Q: What are the two sequences?

A: The target is a putative metal-binding protein from Methanonatronarchaeaceae: MREDLKKFEEAVEDVHEDFKRLSADEIVVSDWVRWKCKYGCKGYGKHFSCPPYAPTPTETRRLLKGYDKAYLFRFEDVETDSSYFKSGKETCYSPILDKEPNPEHLHHYFFEGVREVSEKMLRVERKAFLEGFYKAFSLHGLPCALCEECVIEELDPTDSVSERHCKNPSLMRPSMEGCGIDVFMTAENAGYDTAIFKSKEQEVVLYGLLLFD

The starting design is a 70-residue minibinder: GLTDEQKAQAFRQMAAIETEEQLRAFGEALQESGKLEDFIKALQSMPHLNDKAEAVMDYLLKLLEEMEAQ

Backbone model:
């Protein structure tokens, strides 16, 4: 192991201990992931970190050619609003938003947990930059949680929508799946177990990806 | 396991479900082909599911539980 890489890993461990090393070619990019976002995600078109604003799978493959190293971070015990589990039937395992209306903001069951993950990922990205990895770039595992209400909801439907409208352009990062990254296949390549969540009491697991070279 | 093309087709088929009969046929096809767990796993990598995907997930988890109880 290179001495500068060992020093960097120690600094990363101070932020979050649970990560695995990857080469960039072990990151799985697949077109089907964007179909999952389009047909199955409540957040589609609602965040700059998500489709259609996030980089395409083709653009992501091009980005990855510029890197040879990555760390995949696993976040267990993510803060969630457990009231959904206590009020719902045992038929839903996924920690999906409460079926009661919540129209005032784009909060989701994981909002605070996602914010914490995003903050940690931005911190490790900064540490990589300060250690001389000037191309360091992170991708986060869920829709953006930087704002309680994304500016997309405020825009006139007739306006062109672009990342220029984002209130936090220096901090916003695309989601891994929004970019076409297959999170669970990538996690398995890193050596993580990606078992199905079969119980409502089981904690949600999130991932974050740091690219560097 | 499911190929990328099979996953994409499954998500399109899920989006087309309009009746309980179609939901059962979808789940039975996944079960009979041995792909039920693979598709549930594909859904669970996205915790922010829309209403239809949530209903499908609920049903498929019940089907998995029934299968494992056998």

Q: Where do they meet?

A: The binder's first helix lies against target W32, W35 and Y39. Its third helix meets target K36, E177, F184 and I196, and the following loop runs along target G40 to K42. All structures and outcomes here are computed, and none comes from an assay.

Q: The first round makes H48E, L61Y and L64S. Binder H48, in that loop, touches target C41, K42 and P143, while fourth-helix L61 and L64 graze target F197 and K198, respectively. What happens?

A: Predicted affinity falls, so the starting design remains the template, the best so far. E48 keeps a backbone hydrogen bond to target K42 but loses C41, and Y61 bonds to the target's F197 backbone. A carboxylate beside nonpolar target L106 and P143 may be costly, though no substitution is isolated.

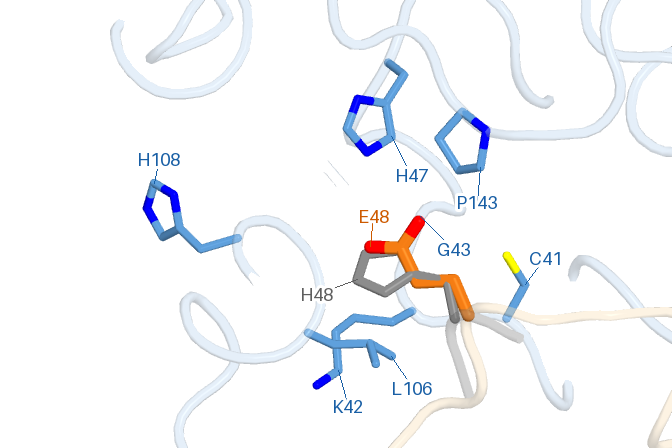
H48E near target C41, K42, L106 and P143, with the old side chain gray, the new one orange and target residues blue. Each close-up shows one of several predicted models, with close polar atoms joined by dashes; the description keeps to bonds found in a majority of the models.

Q: What about H48F with L49Y? Binder L49 only brushes target G40 and K42.

A: The predicted effect is positive, and this becomes the template. F48 keeps the histidine's contacts and adds target G43, L106, H107 and F110, while Y49 stays peripheral. Phenylalanine probably suits this largely nonpolar patch, although Y49 may contribute.

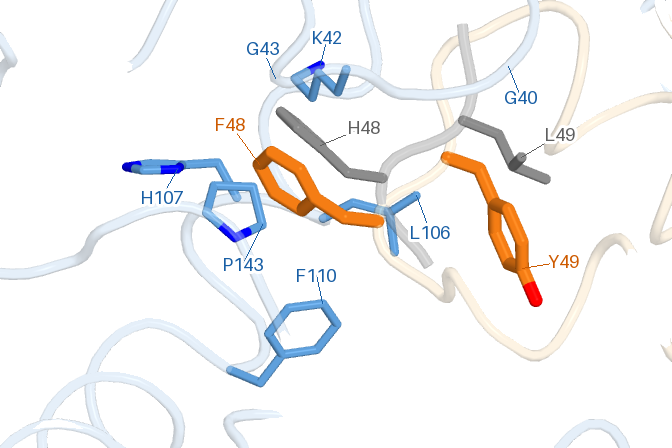
H48F and L49Y with target K42, L106, F110 and P143.

Q: Next come R12H, E18Q and P47A. Binder R12 rests on target W35, and in the loops E18 skims target L97 and P47 touches target L142.

A: Predicted affinity falls sharply, leaving no reliable pose, and the template stays. Arginine can lie along a tryptophan ring and proline stiffens a loop, so either loss could matter.

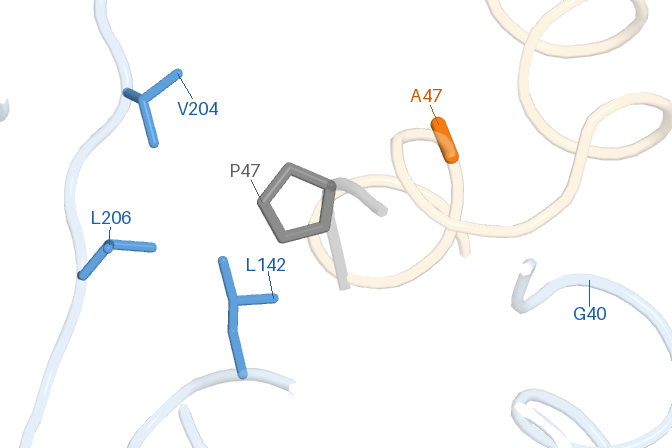
P47A overlaid on the earlier pose, near target L142, V204 and L206.

Q: And P47A with I40V and L61Y? Binder I40, in the third helix, sits against target I196, which L61 also grazes.

A: The combination is predicted to be very harmful and is dropped. No dependable pose emerges. Recurring P47A is a suspect, but L61Y also recurs, and valine shortens a hydrophobic contact.

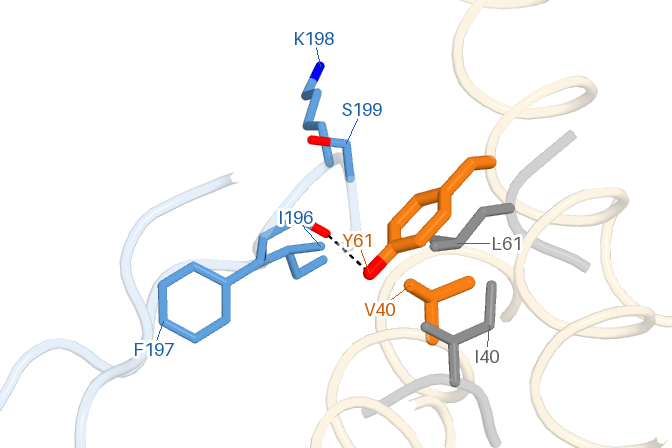
L61Y and I40V beside target I196, F197 and K198.

Q: What of A8S and K41H? Binder A8 touches target W35. Third-helix K41 lies against target F184 and I196, hydrogen-bonds to T194 and forms a salt bridge with E188.

A: Predicted affinity rises, and both are carried forward. H41 loses the salt bridge but keeps the packing and hydrogen bonds. S8 only brushes the target's tryptophans, and binder M14 gains target Y39. A polar ring may suit position 41, but the credit cannot be divided.

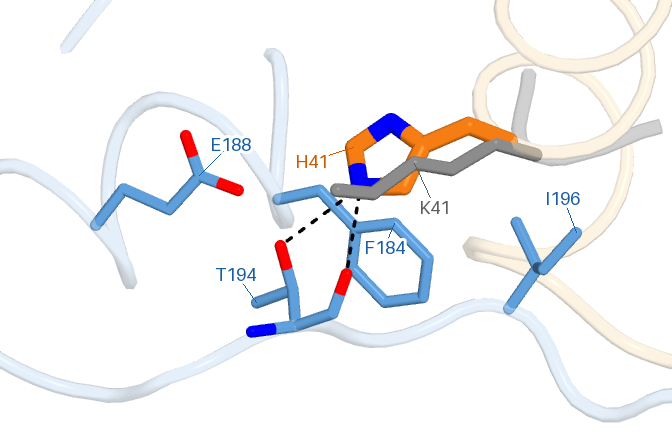
K41H among target F184, E188, T194 and I196.

Q: Now K7V, M46F and N50S. Binder K7 touches target W32 and pairs with D182. Loop residue M46 nestles among target K36, C41, L142 and E177, and N50 hydrogen-bonds to the target backbone at Y39 and G40.

A: The predicted effect is strongly negative, so the template stands. V7 loses the salt bridge, S50 keeps the hydrogen bonds, and F46 contacts target F197 and V204 instead. A rigid ring may not fit where flexible methionine does.

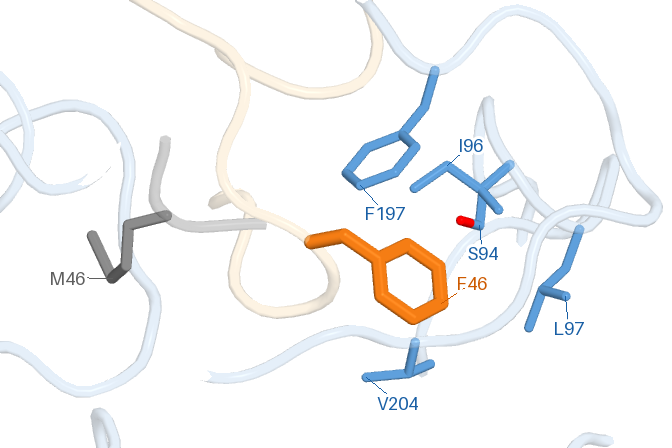
M46F with target F197 and V204, the old binder overlaid on the new pose.

Q: How about I17A and E20Q, in the binder's first loop and second helix? Neither original residue has a lasting target contact.

A: Predicted affinity falls, and neither is kept. The replacements make no stable contact either, so the interface does not explain the result.

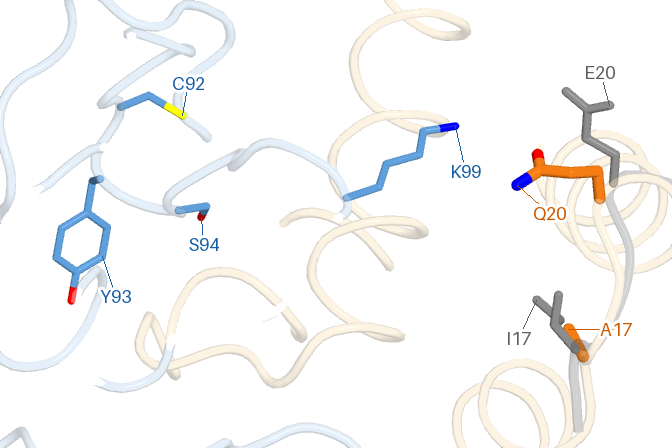
E20Q and I17A with target C92, Y93, S94 and K99.

Q: Then S45N, Y59F and L61I? Binder S45, ending the third helix, hydrogen-bonds to target K36 and E177 beside F184. Y59 has no regular partner, and L61 touches target K198.

A: These are predicted to be very harmful and are discarded. The binder has no convincing placement. Asparagine may be too large for the serine's niche, though the other substitutions could share the blame.

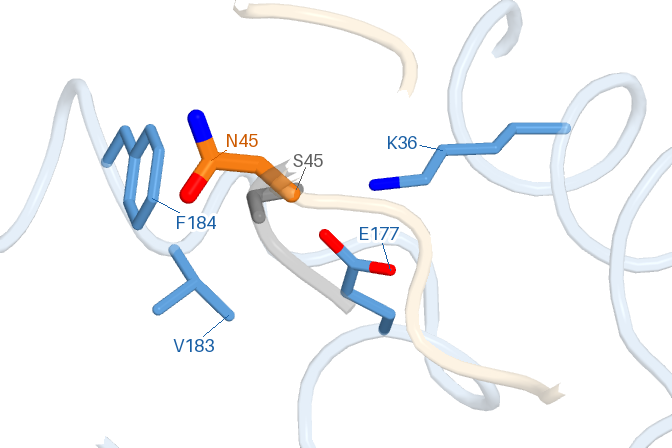
S45N overlaid on the earlier pose, with target K36, E177 and F184.

Q: What about K7F, S8Y and E18M? Binder K7 meets target W32 and D182, S8 skims target W32 and W35, and E18 now has no consistent contact.

A: Predicted affinity falls steeply, with no trustworthy pose, and the template is unchanged. The added rings might crowd the target's tryptophans, and phenylalanine cannot form a salt bridge.

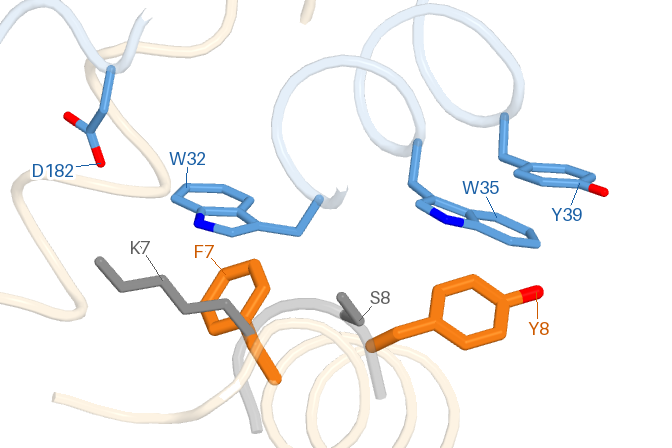
K7F and S8Y beside target W32, W35 and D182.

Q: And N50S with A53G? Binder N50 bonds to the target's Y39 and G40 backbone, and fourth-helix A53 rests on that G40.

A: The predicted effect is negative, so both are dropped. S50 preserves the hydrogen bonds and adds target C41, but G53 hardly reaches the target. Losing the methyl group may loosen the packing and the helix, although N50S is never tested alone.

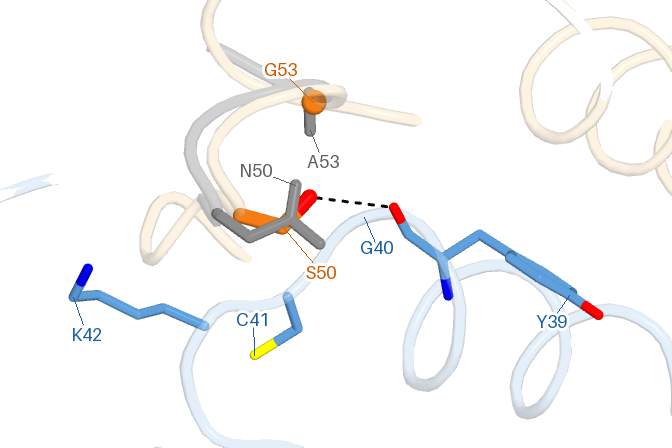
N50S and A53G along target Y39, G40 and C41.

Q: Next are R12A and M14I, in the binder's first helix. R12 lies on target W35 and M14 on target Y39.

A: Predicted affinity falls a long way, and the template stays. No credible pose results. Both substitutions shorten side chains that reach aromatic rings, which plausibly weakens this helix's hold.

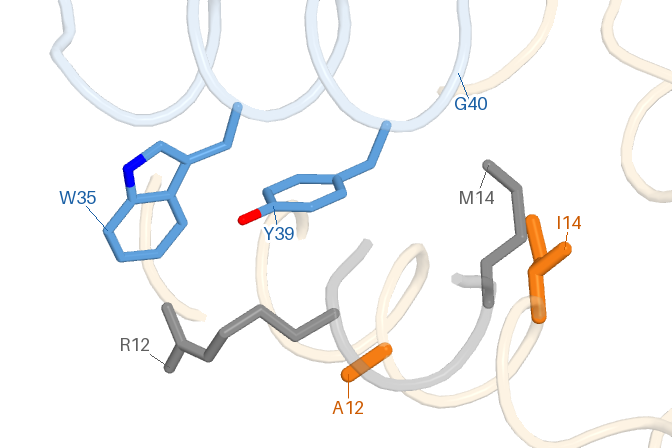
R12A and M14I with target W35 and Y39.

Q: What of A15G, A55V and Y59M? Binder A15 touches target Y39, while fourth-helix A55 and Y59 have no persistent target contact.

A: Together they are predicted to be helpful, giving a new template. V55 reaches target S94, G15 eases off Y39, and M59 remains unengaged. Binder F11 gains target W35 and binder E20 gains target L97, while the salt bridge to target D182 disappears. Valine's extra bulk may help, but the wider shift prevents a firm attribution.

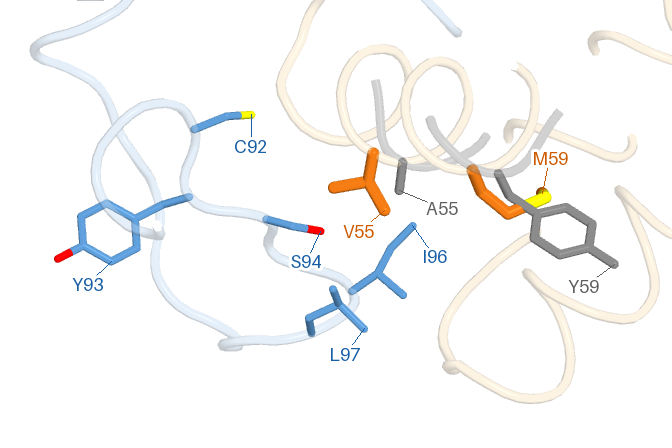
A55V and Y59M near target S94, I96 and L97.

Q: Now I40L, M46S and V55A. Binder I40 meets target I196, M46 meets target C41 and E177, and V55 meets target S94.

A: The predicted effect is heavily negative, and none is kept. The pose becomes uncertain. Serine may leave methionine's space unfilled, while the other substitutions reshape or trim packing side chains.

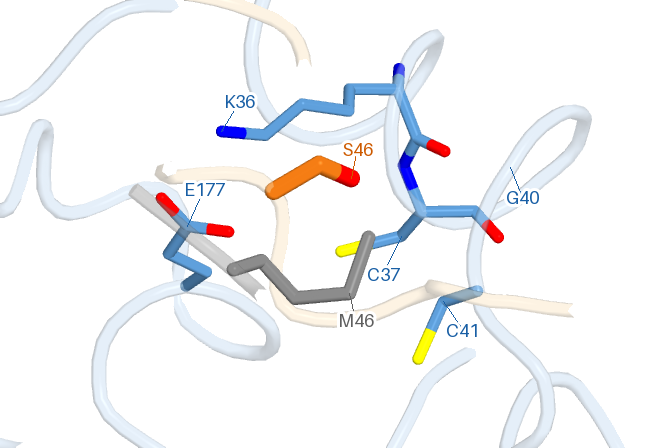
M46S overlaid on the earlier pose, near target K36, C41 and E177.

Q: And M46S paired with R12A, where the binder's arginine lies on target W35?

A: Predicted affinity falls greatly, so the template holds. The binder adopts another pose, with A12 grazing target S170 and S46 lacking a stable partner. Both long side chains may help seat the binder, though neither is changed alone.

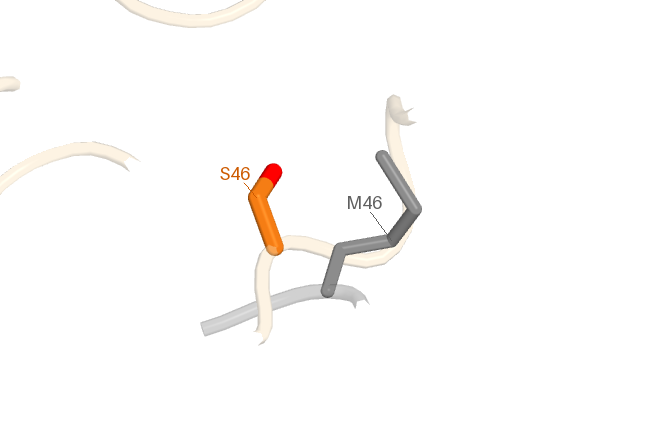
M46S with the old binder overlaid on the new pose and no target residue close enough to draw.

Q: What about F48T, N50F and L61A? Binder F48 contacts target K42, F110, L142 and P143, N50 bonds to the target backbone, and L61 touches target K198.

A: They are predicted to be very harmful and are set aside. No pose is well supported. Threonine probably underfills the nonpolar patch, and phenylalanine at 50 offers no side-chain hydrogen bond.

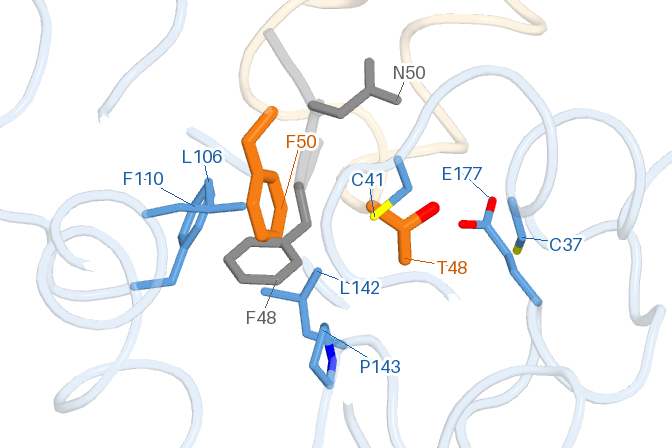
F48T and N50F with target C41, F110, L142 and P143.

Q: Which design is best overall?

A: The round 12 template, carrying A8S, A15G, K41H, H48F, L49Y, A55V and Y59M. Its predicted affinity is far above the start's, and its interface is modelled with confidence: GLTDEQKSQAFRQMGAIETEEQLRAFGEALQESGKLEDFIHALQSMPFYNDKAEVVMDMLLKLLEEMEAQ

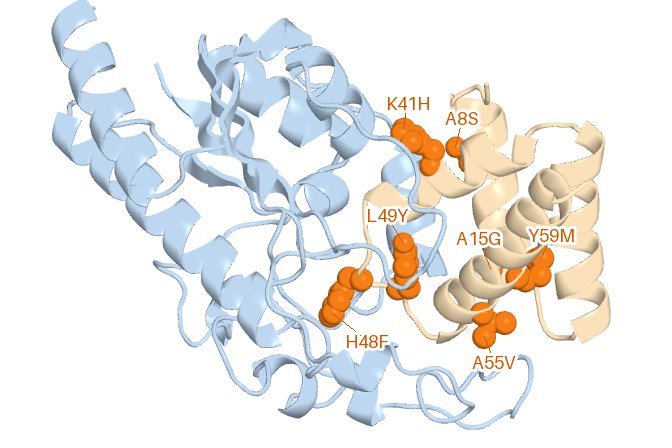
The final complex, with the target pale blue, the binder pale orange and side chains that differ from the start as orange spheres.

Q: What does this target want from a binder?

A: The predictions favor a closely fitted third helix and loop in the binder: hydrophobic I40 against target I196, H41 bonding to target T194, and small, polar S45 between target K36 and E177. Flexible M46, rigid P47 and aromatic F48 follow, then polar N50 and compact A53 by target G40. On the flanks, they favor binder F11, R12 and M14 against the target's aromatic rings, and V55 by target S94.

Salt bridges to target E188 and D182 appear dispensable. The predictions argue against shortening binder position 12, replacing M46 or P47, enlarging S45, placing rings at 7 and 8, or putting glutamate or threonine at 48, though each warning rests on substitutions made in combination.